The target was the Clp protease protein ClpS from a Lentimicrobiaceae bacterium.

Target sequence: MGTKEKTSVTPEVVEKEADLKNLILYNDDYNTFDFIIDSLVEVCGHDHNQAENCAIIAHHKGKCHIKKGNMDVIRPIYVEMTNRQITVEIV

Starting nanobody, numbered sequentially along the chain: QVQLQESGGGLVQAGGSLRLSCAASGNLSGVIAMGWYRQAPGKERELVASITSSGLIIYADSVKGRFTISRDNAKNTVYLQMNSLKPEDTAVYYCAALSVEEDEDDPDFYKAYMYWGQGTQVTVSS

Folding the sequences together gives this model.
């Protein structure tokens, strides 16, 4: 009757596993949920459902994986999210 | 697994009201949010409203002020009160539960799953 779908963010980049980086979103107490969701859509390329799920996970669990890719993909996203005062880390 | 039982859809005139219900059962220990999504023909499924286990509520802009999500924790049930319905609200409405578990390969990451109900048709005639 119902269905089960994995909702983790999946990057579209061509894989070389050793070269791939992960962008992690951390919970914060000063950005609104709507602002985080909008930024995930606008900057990270999430659809709205993915962005909502990631924001909820970061809020509840402290962090959420939001993007995977090579540094050419990750660095501009990291810079813009940081400029928006959203706490992210490249790992 | 999480199982979701929906009820309350139907046909209503514009300006009218409906109340949707969704009872959750099964292993709910990983569930951190429940809510409602909708899908109109030819469109992608979109969030309508969500309520987290901590009580945080999210609404789509298109329904703010008209729809109210609520939760009865004793019954593991969420409700969507839909007022001032418009023909644009016509869609299949799906109950959903967001569940998380640890990633066995990387314990700093979480696997997240969305469980879906079967959907209930809401039709708003003009």
């Amino acid at each position: 009757m119902g269905t089960k779908e994995k909702t983790s963010v999946t990057p579209e980049v061509v894989e070389k596993e050793a070269d791939l980086k992960n962008l992690i979103l951390y919970n914060d107490d000063y950005n609104t949920f709507d602002f985080i969701i909008d930024s995930l859509v606008e900057v990270c390329g999430h659809d709205h459902n993915q962005a909502e799920n990631c924001a909820i996970i970061a809020h509840h669990k402290g962090k959420c994986h939001i993007k995977k890719g090579n540094m050419d993909v990750i660095r501009p996203i990291y810079v813009e999210m940081t400029n928006r005062q959203i706490t992210v880390e490249i790992v | 697994q999480v199982q979701l039982q929906e009820s309350g859809g139907g046909l209503v005139q514009a300006g009218g009201s409906l109340r949707l219900s969704c009872a959750a059962s099964g292993n709910l220990s990983g569930v951190i949010a429940m809510g409602w999504y909708r899908q109109a023909p030819g469109k992608e499924r979109e969030l309508v409203a969500s309520i987290t286990s901590s009580g945080l509520i999210i609404y789509a802009d298109s329904v703010k002020g008209r729809f109210t999500i609520s939760r009865d924790n004793a019954k593991n049930t969420v409700y969507l009160q839909m007022n001032s319905l418009k023909p644009e609200d016509t869609a299949v409405y799906y109950c959903a539960a967001l569940s998380v578990e640890e990633d066995e390969d990387d314990p700093d990451f979480y696997k997240a799953y969305m469980y879906w109900g079967q959907g209930t048709q809401v039709t708003v005639s003009s």

Structures and affinity changes were computed rather than measured, with each outcome reflecting how a structure prediction model rated the variant's interface.

The first trial, I58->M in the binder's CDR2, left predicted affinity about the same. The model could not reliably place the nanobody on the target with either hydrophobic side chain, so there were no contacts to compare. The starting design remained the current lead.

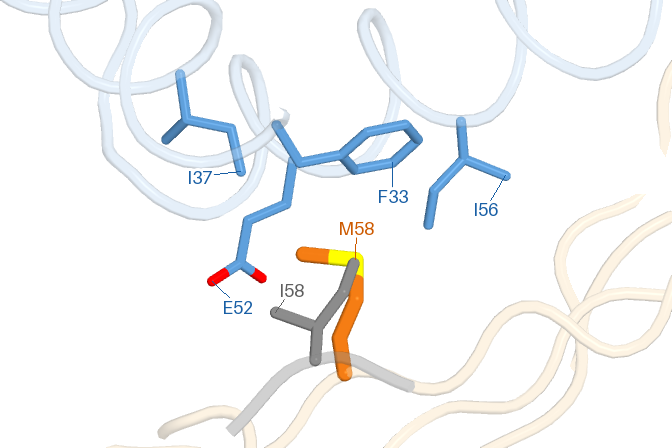
I58->M, with the old side chain in gray, the new one in orange, and target residues F33, I37, E52 and I56 in blue. The close-ups each come from a single predicted structure, whose polar contacts are dashed; the text goes by what most predictions agree on, which may be fewer bonds.

With V100->D in CDR3, predicted affinity fell, and the edit was dropped. Aspartate is much costlier to bury than valine, but with both binding modes uncertain, that was only a possible reason.

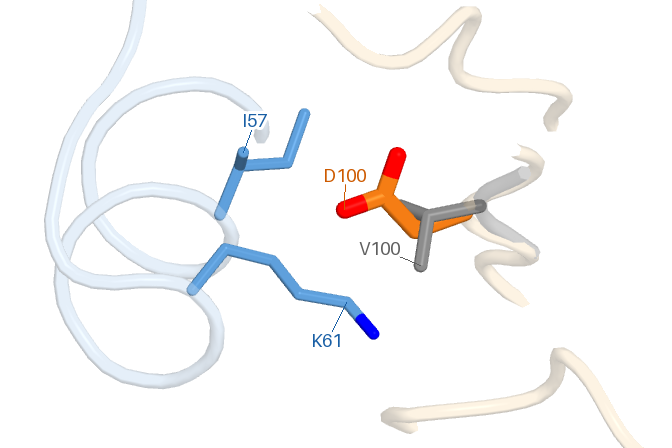
V100->D beside target residues I57 and K61.

Next came I32->Q/S53->H/A112->T, one edit in each CDR, and predicted affinity fell. The new side chains were all polar, and the binder still had no settled position from which to explain the result. The starting design stayed.

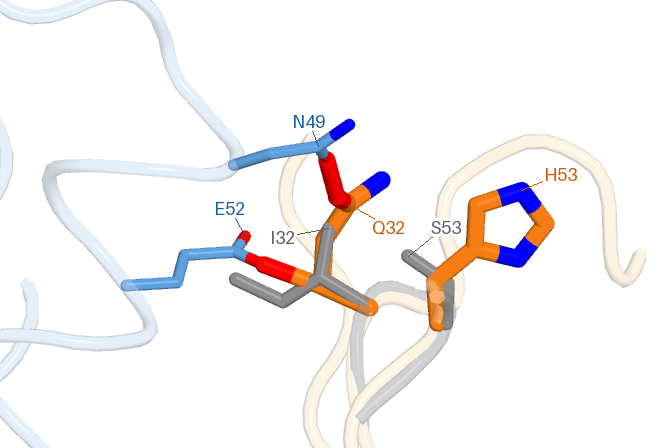
I32->Q/S53->H near target N49 and E52, with the old binder laid onto the new pose.

S54->N/D106->W/M114->N raised predicted affinity sharply and became the current lead. The nanobody now sat in a defined position. In CDR3, W106 laid its broad ring against target N22 and H65, while N114 hydrogen-bonded to target N49 and N53. In CDR2, N54 only grazed target H59 and H60. The CDR3 contacts looked more substantial, but this trial alone could not divide the credit.

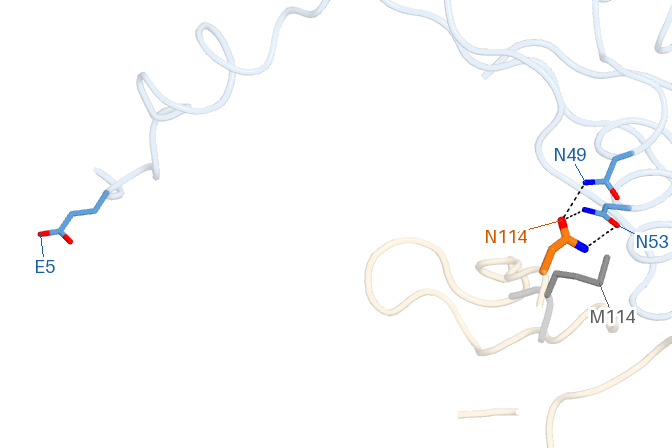
M114->N with target residues E5, N49 and N53.

After L98->Y in CDR3, predicted affinity fell steeply. The leucine had rested against N53 and I56 on a target helix, whereas the tyrosine variant could not be placed with confidence. The larger ring probably did not fit that space, and L98 was kept.

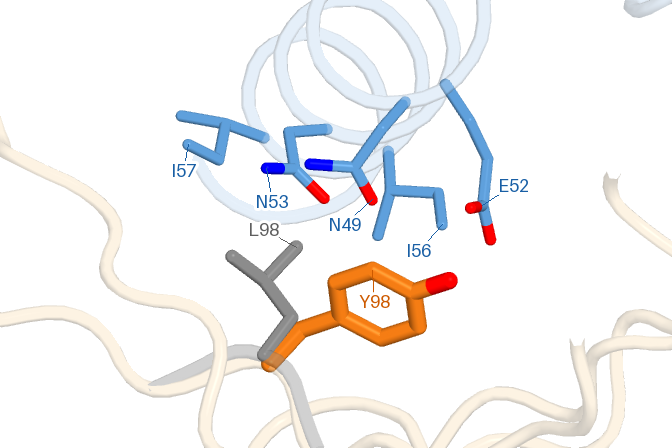
L98->Y laid onto the earlier design's pose, with target N49, E52, N53, I56 and I57.

The CDR2 edit T52->S made little difference to predicted affinity. Threonine had brushed target I56, and serine brushed both I56 and H60, so the missing methyl group apparently mattered little. Binder W106 also reached target V91, but the current lead was unchanged.

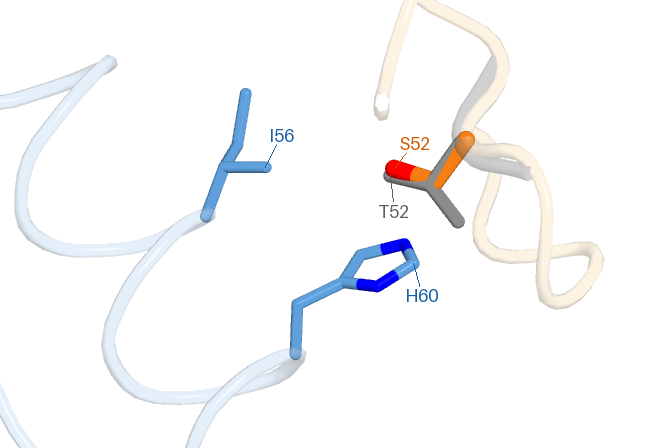
T52->S near target I56 and H60, with the old binder laid onto the new pose.

Under W106->T/F109->D, predicted affinity fell. Binder T106 hardly reached target H65, where tryptophan had covered both N22 and H65. Binder F109 had lain against target I24 and K63, while aspartate met H65 instead. New contacts elsewhere, including a salt bridge from binder D108 to target K63, did not compensate. The target's strands seemed to prefer aromatic partners, and both rings were retained.

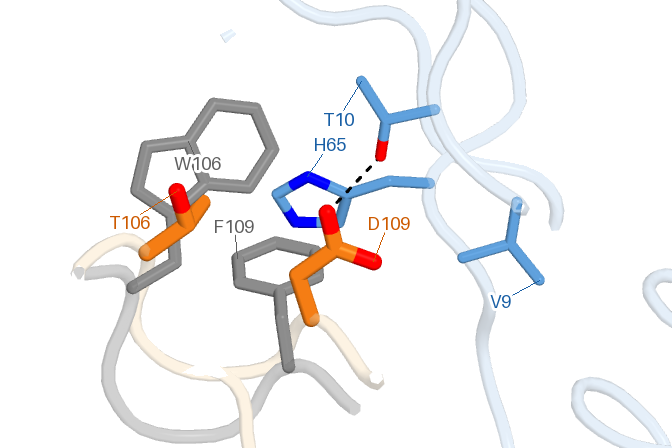
W106->T/F109->D with target V9, T10 and H65, the old binder laid onto the new pose.

M34->I/Y113->K made predicted affinity rise, and both edits were carried forward. Neither position held a steady contact with the target before or after, but the whole binder shifted. Its L47 gained a backbone hydrogen bond to target E52, and its T52 and I58 settled against target H60 and H59, respectively. Meanwhile, binder Y37 lost a hydrogen bond to target E52, and binder L56 and F109 left target F33 and K63. The benefit was presumably indirect, perhaps through the way the loops were supported.

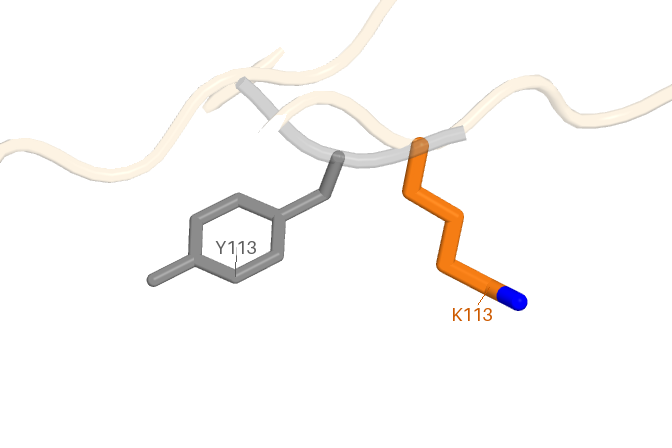
Y113->K, with no target residue close enough to draw.

With D108->G in CDR3, predicted affinity rose, giving a new current lead. Aspartate had formed a salt bridge with target K63, which glycine scarcely touched. In exchange, binder W106 gained packing against target I24 and H65, and binder F109 returned to target K63, although binder I58 left target H59. Glycine's flexible backbone may have let the neighboring rings seat more closely.

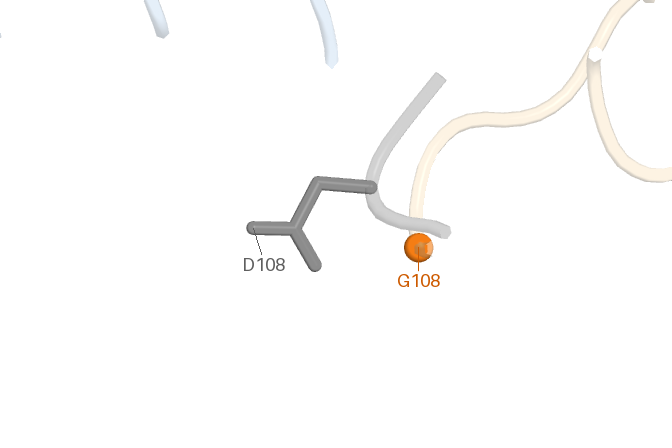
D108->G, with the old binder laid onto the new pose and no target residue near enough to draw.

N114->M restored the starting residue at that position, and predicted affinity fell sharply. The hydrogen bonds to target N49 and N53 vanished along with any reliable placement. This isolated one of the three earlier edits: asparagine mattered, probably because its amide could pair with the target's amides as methionine could not. N114 stayed.

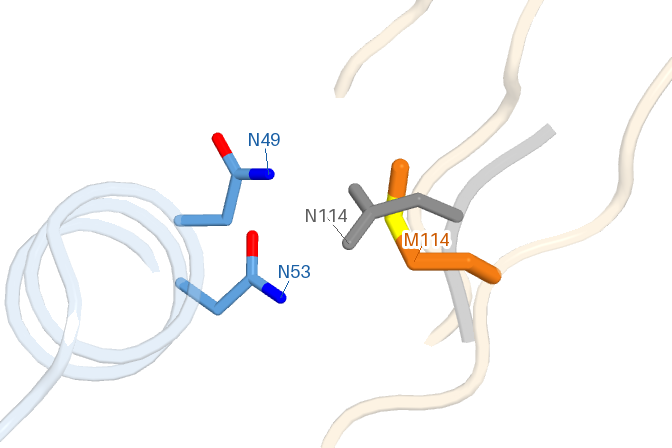
N114->M beside target N49 and N53.

For L56->Q in CDR2, predicted affinity held roughly steady, and the edit was not adopted. Leucine and glutamine both leaned on target H59, suggesting that this contact tolerated a polar side chain of similar size.

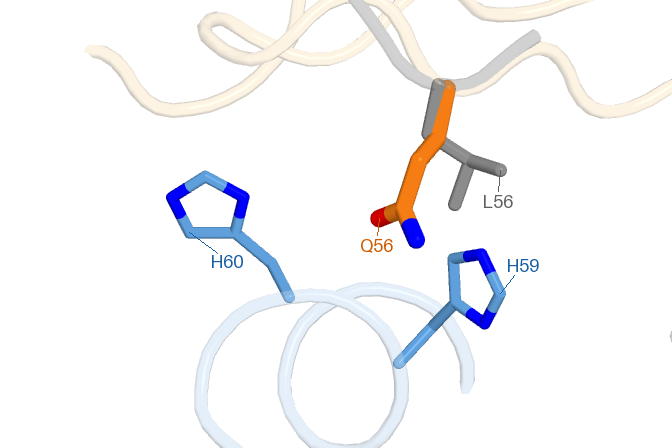
L56->Q with target H59 and H60.

W106->S/F109->V/Y110->T sent predicted affinity far down. In the current lead, W106 and F109 together covered target N22, I24, K63 and H65, and Y110 lay against target K61. With three small side chains in their place, the model found no dependable binding mode. The lost aromatic surface was the likely cause, and the edits were discarded.

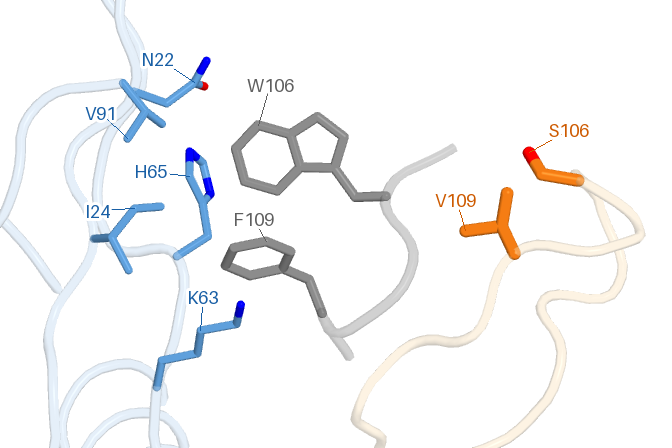
W106->S/F109->V laid onto the earlier design's pose, with target N22, I24, K63, H65 and V91.

When Y110->Q was tried alone, predicted affinity fell. Glutamine kept the contact with target K61 and added target I57, but binder W106 slipped off target I24. Tyrosine may have helped position the rest of the loop, and it was retained.

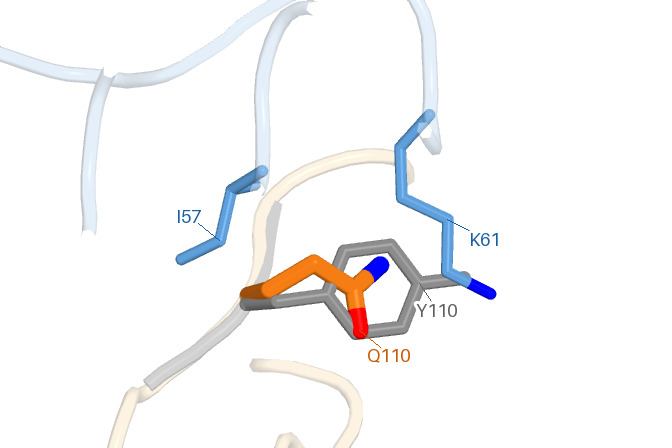
Y110->Q next to target I57 and K61.

L56->F brought a rise in predicted affinity and joined the current lead. Leucine had touched target H59, whereas phenylalanine spanned target F33 and H59. Given that glutamine had changed little here, the gain plausibly came from setting a larger, flat ring against two aromatic neighbors.

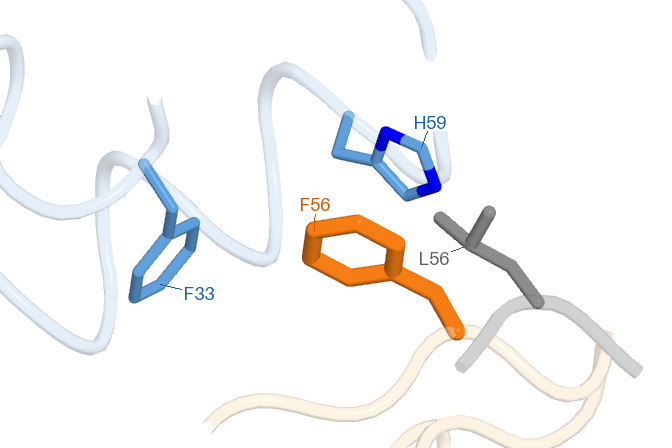
L56->F with target F33 and H59.

The next trial combined N54->D/F56->L/W106->E, and predicted affinity fell a long way. Binder position 54 still only skimmed target H59 and H60, and L56 this time reached both target F33 and H59. The clearest change was at binder position 106, which traded packing on target N22, I24 and H65 for a salt bridge to target K68. Binder F109 also lost target C64. A charge pair seemed a poor substitute for the ring, though the edits were not separated. None was kept.

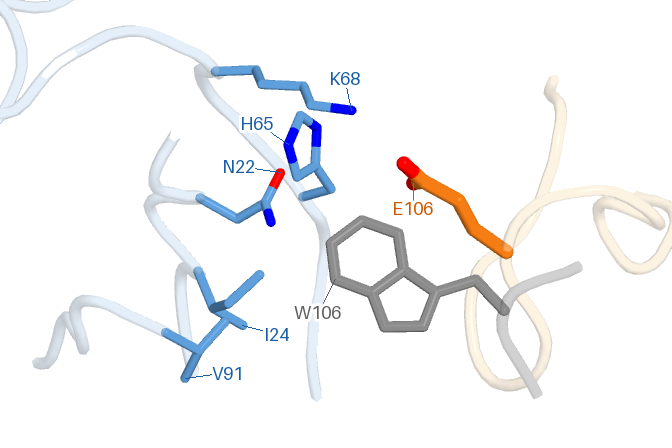
W106->E among target N22, I24, H65, K68 and V91.

Following G30->S/I57->P/S99->E, predicted affinity rose, and the variant became the current lead. None of these binder positions made a lasting target contact before or after. Elsewhere, the binder's framework residue D61 gained packing against target T32 and D34, while its F56 lost target F33. Loop shape may have changed, but the contacts did not clearly explain the gain.

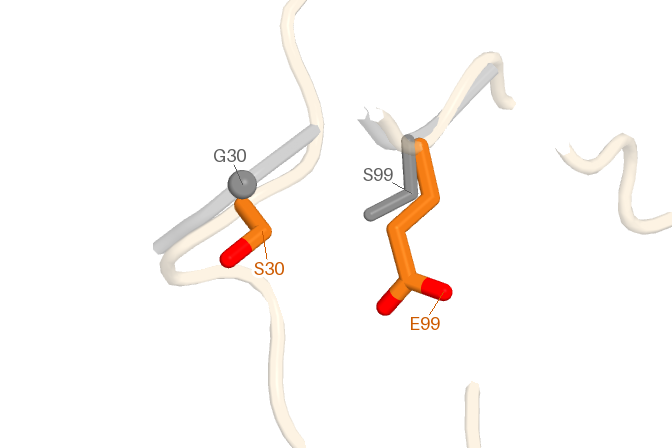
G30->S/S99->E, with no target residue close enough to draw.

With S50->K in CDR2, predicted affinity fell heavily. Serine had lightly touched target I56, and lysine made only glancing contact with target N53 and I56. Binder I32 and A33 gained packing on target I56, and binder Y37 replaced L47 in hydrogen bonding to target E52. Binder D61, however, lost its packing on target T32 and its backbone hydrogen bond to target D34. The long, charged side chain probably disturbed the fit without finding a partner, and S50 stayed.

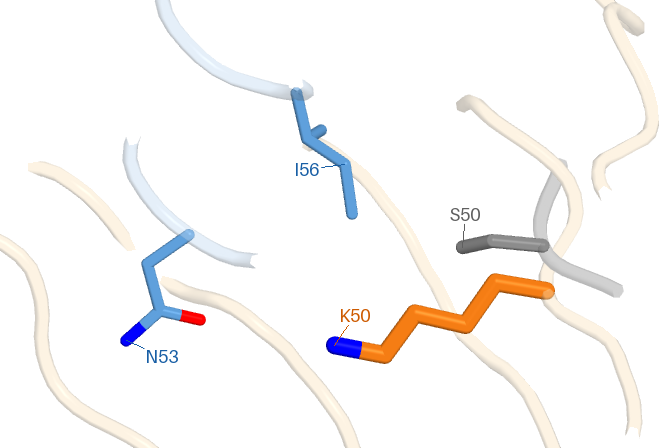
S50->K beside target N53 and I56.

The best design overall carried G30->S/M34->I/S54->N/L56->F/I57->P/S99->E/D106->W/D108->G/Y113->K/M114->N. Its predicted affinity was far above that of the start, and its interface was modelled with confidence.

Final sequence: QVQLQESGGGLVQAGGSLRLSCAASGNLSSVIAIGWYRQAPGKERELVASITSNGFPIYADSVKGRFTISRDNAKNTVYLQMNSLKPEDTAVYYCAALEVEEDEDWPGFYKAKNYWGQGTQVTVSS

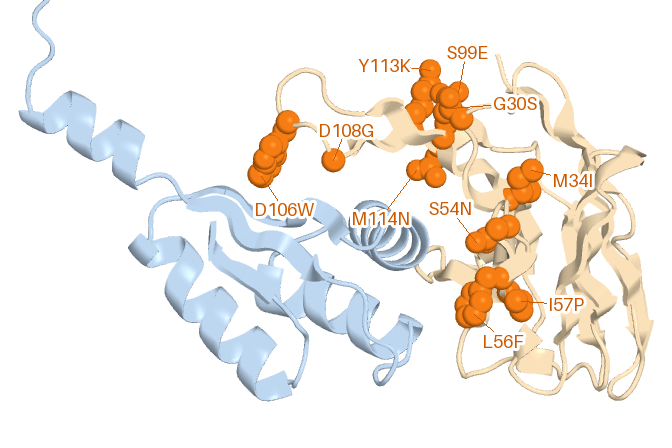
The final complex, with the target in pale blue, the binder in pale orange, and side chains that differ from the start as orange spheres.

Against this target, the predictions favored an aromatic CDR3: W106 and F109 over the target's strand residues N22, I24 and K63 to H65, with Y110 against target K61 and a flexible glycine at binder position 108. Along the target helix, they favored an amide at binder position 114 for hydrogen bonds to target N49 and N53, and leucine at position 98 against target N53 and I56. In CDR2, they preferred phenylalanine at 56, beside target H59, and a small residue at 50. The binder's framework also took part, with Y37 and L47 at target E52 and D61 at target T32 and D34, though no edit tested those positions.

The predictions disfavored replacing the CDR3 rings with small, polar or acidic side chains, and putting methionine at 114, tyrosine at 98 or lysine at 50. Where a salt bridge came at the expense of aromatic packing on the target's strands, the design with the packing had the higher predicted affinity.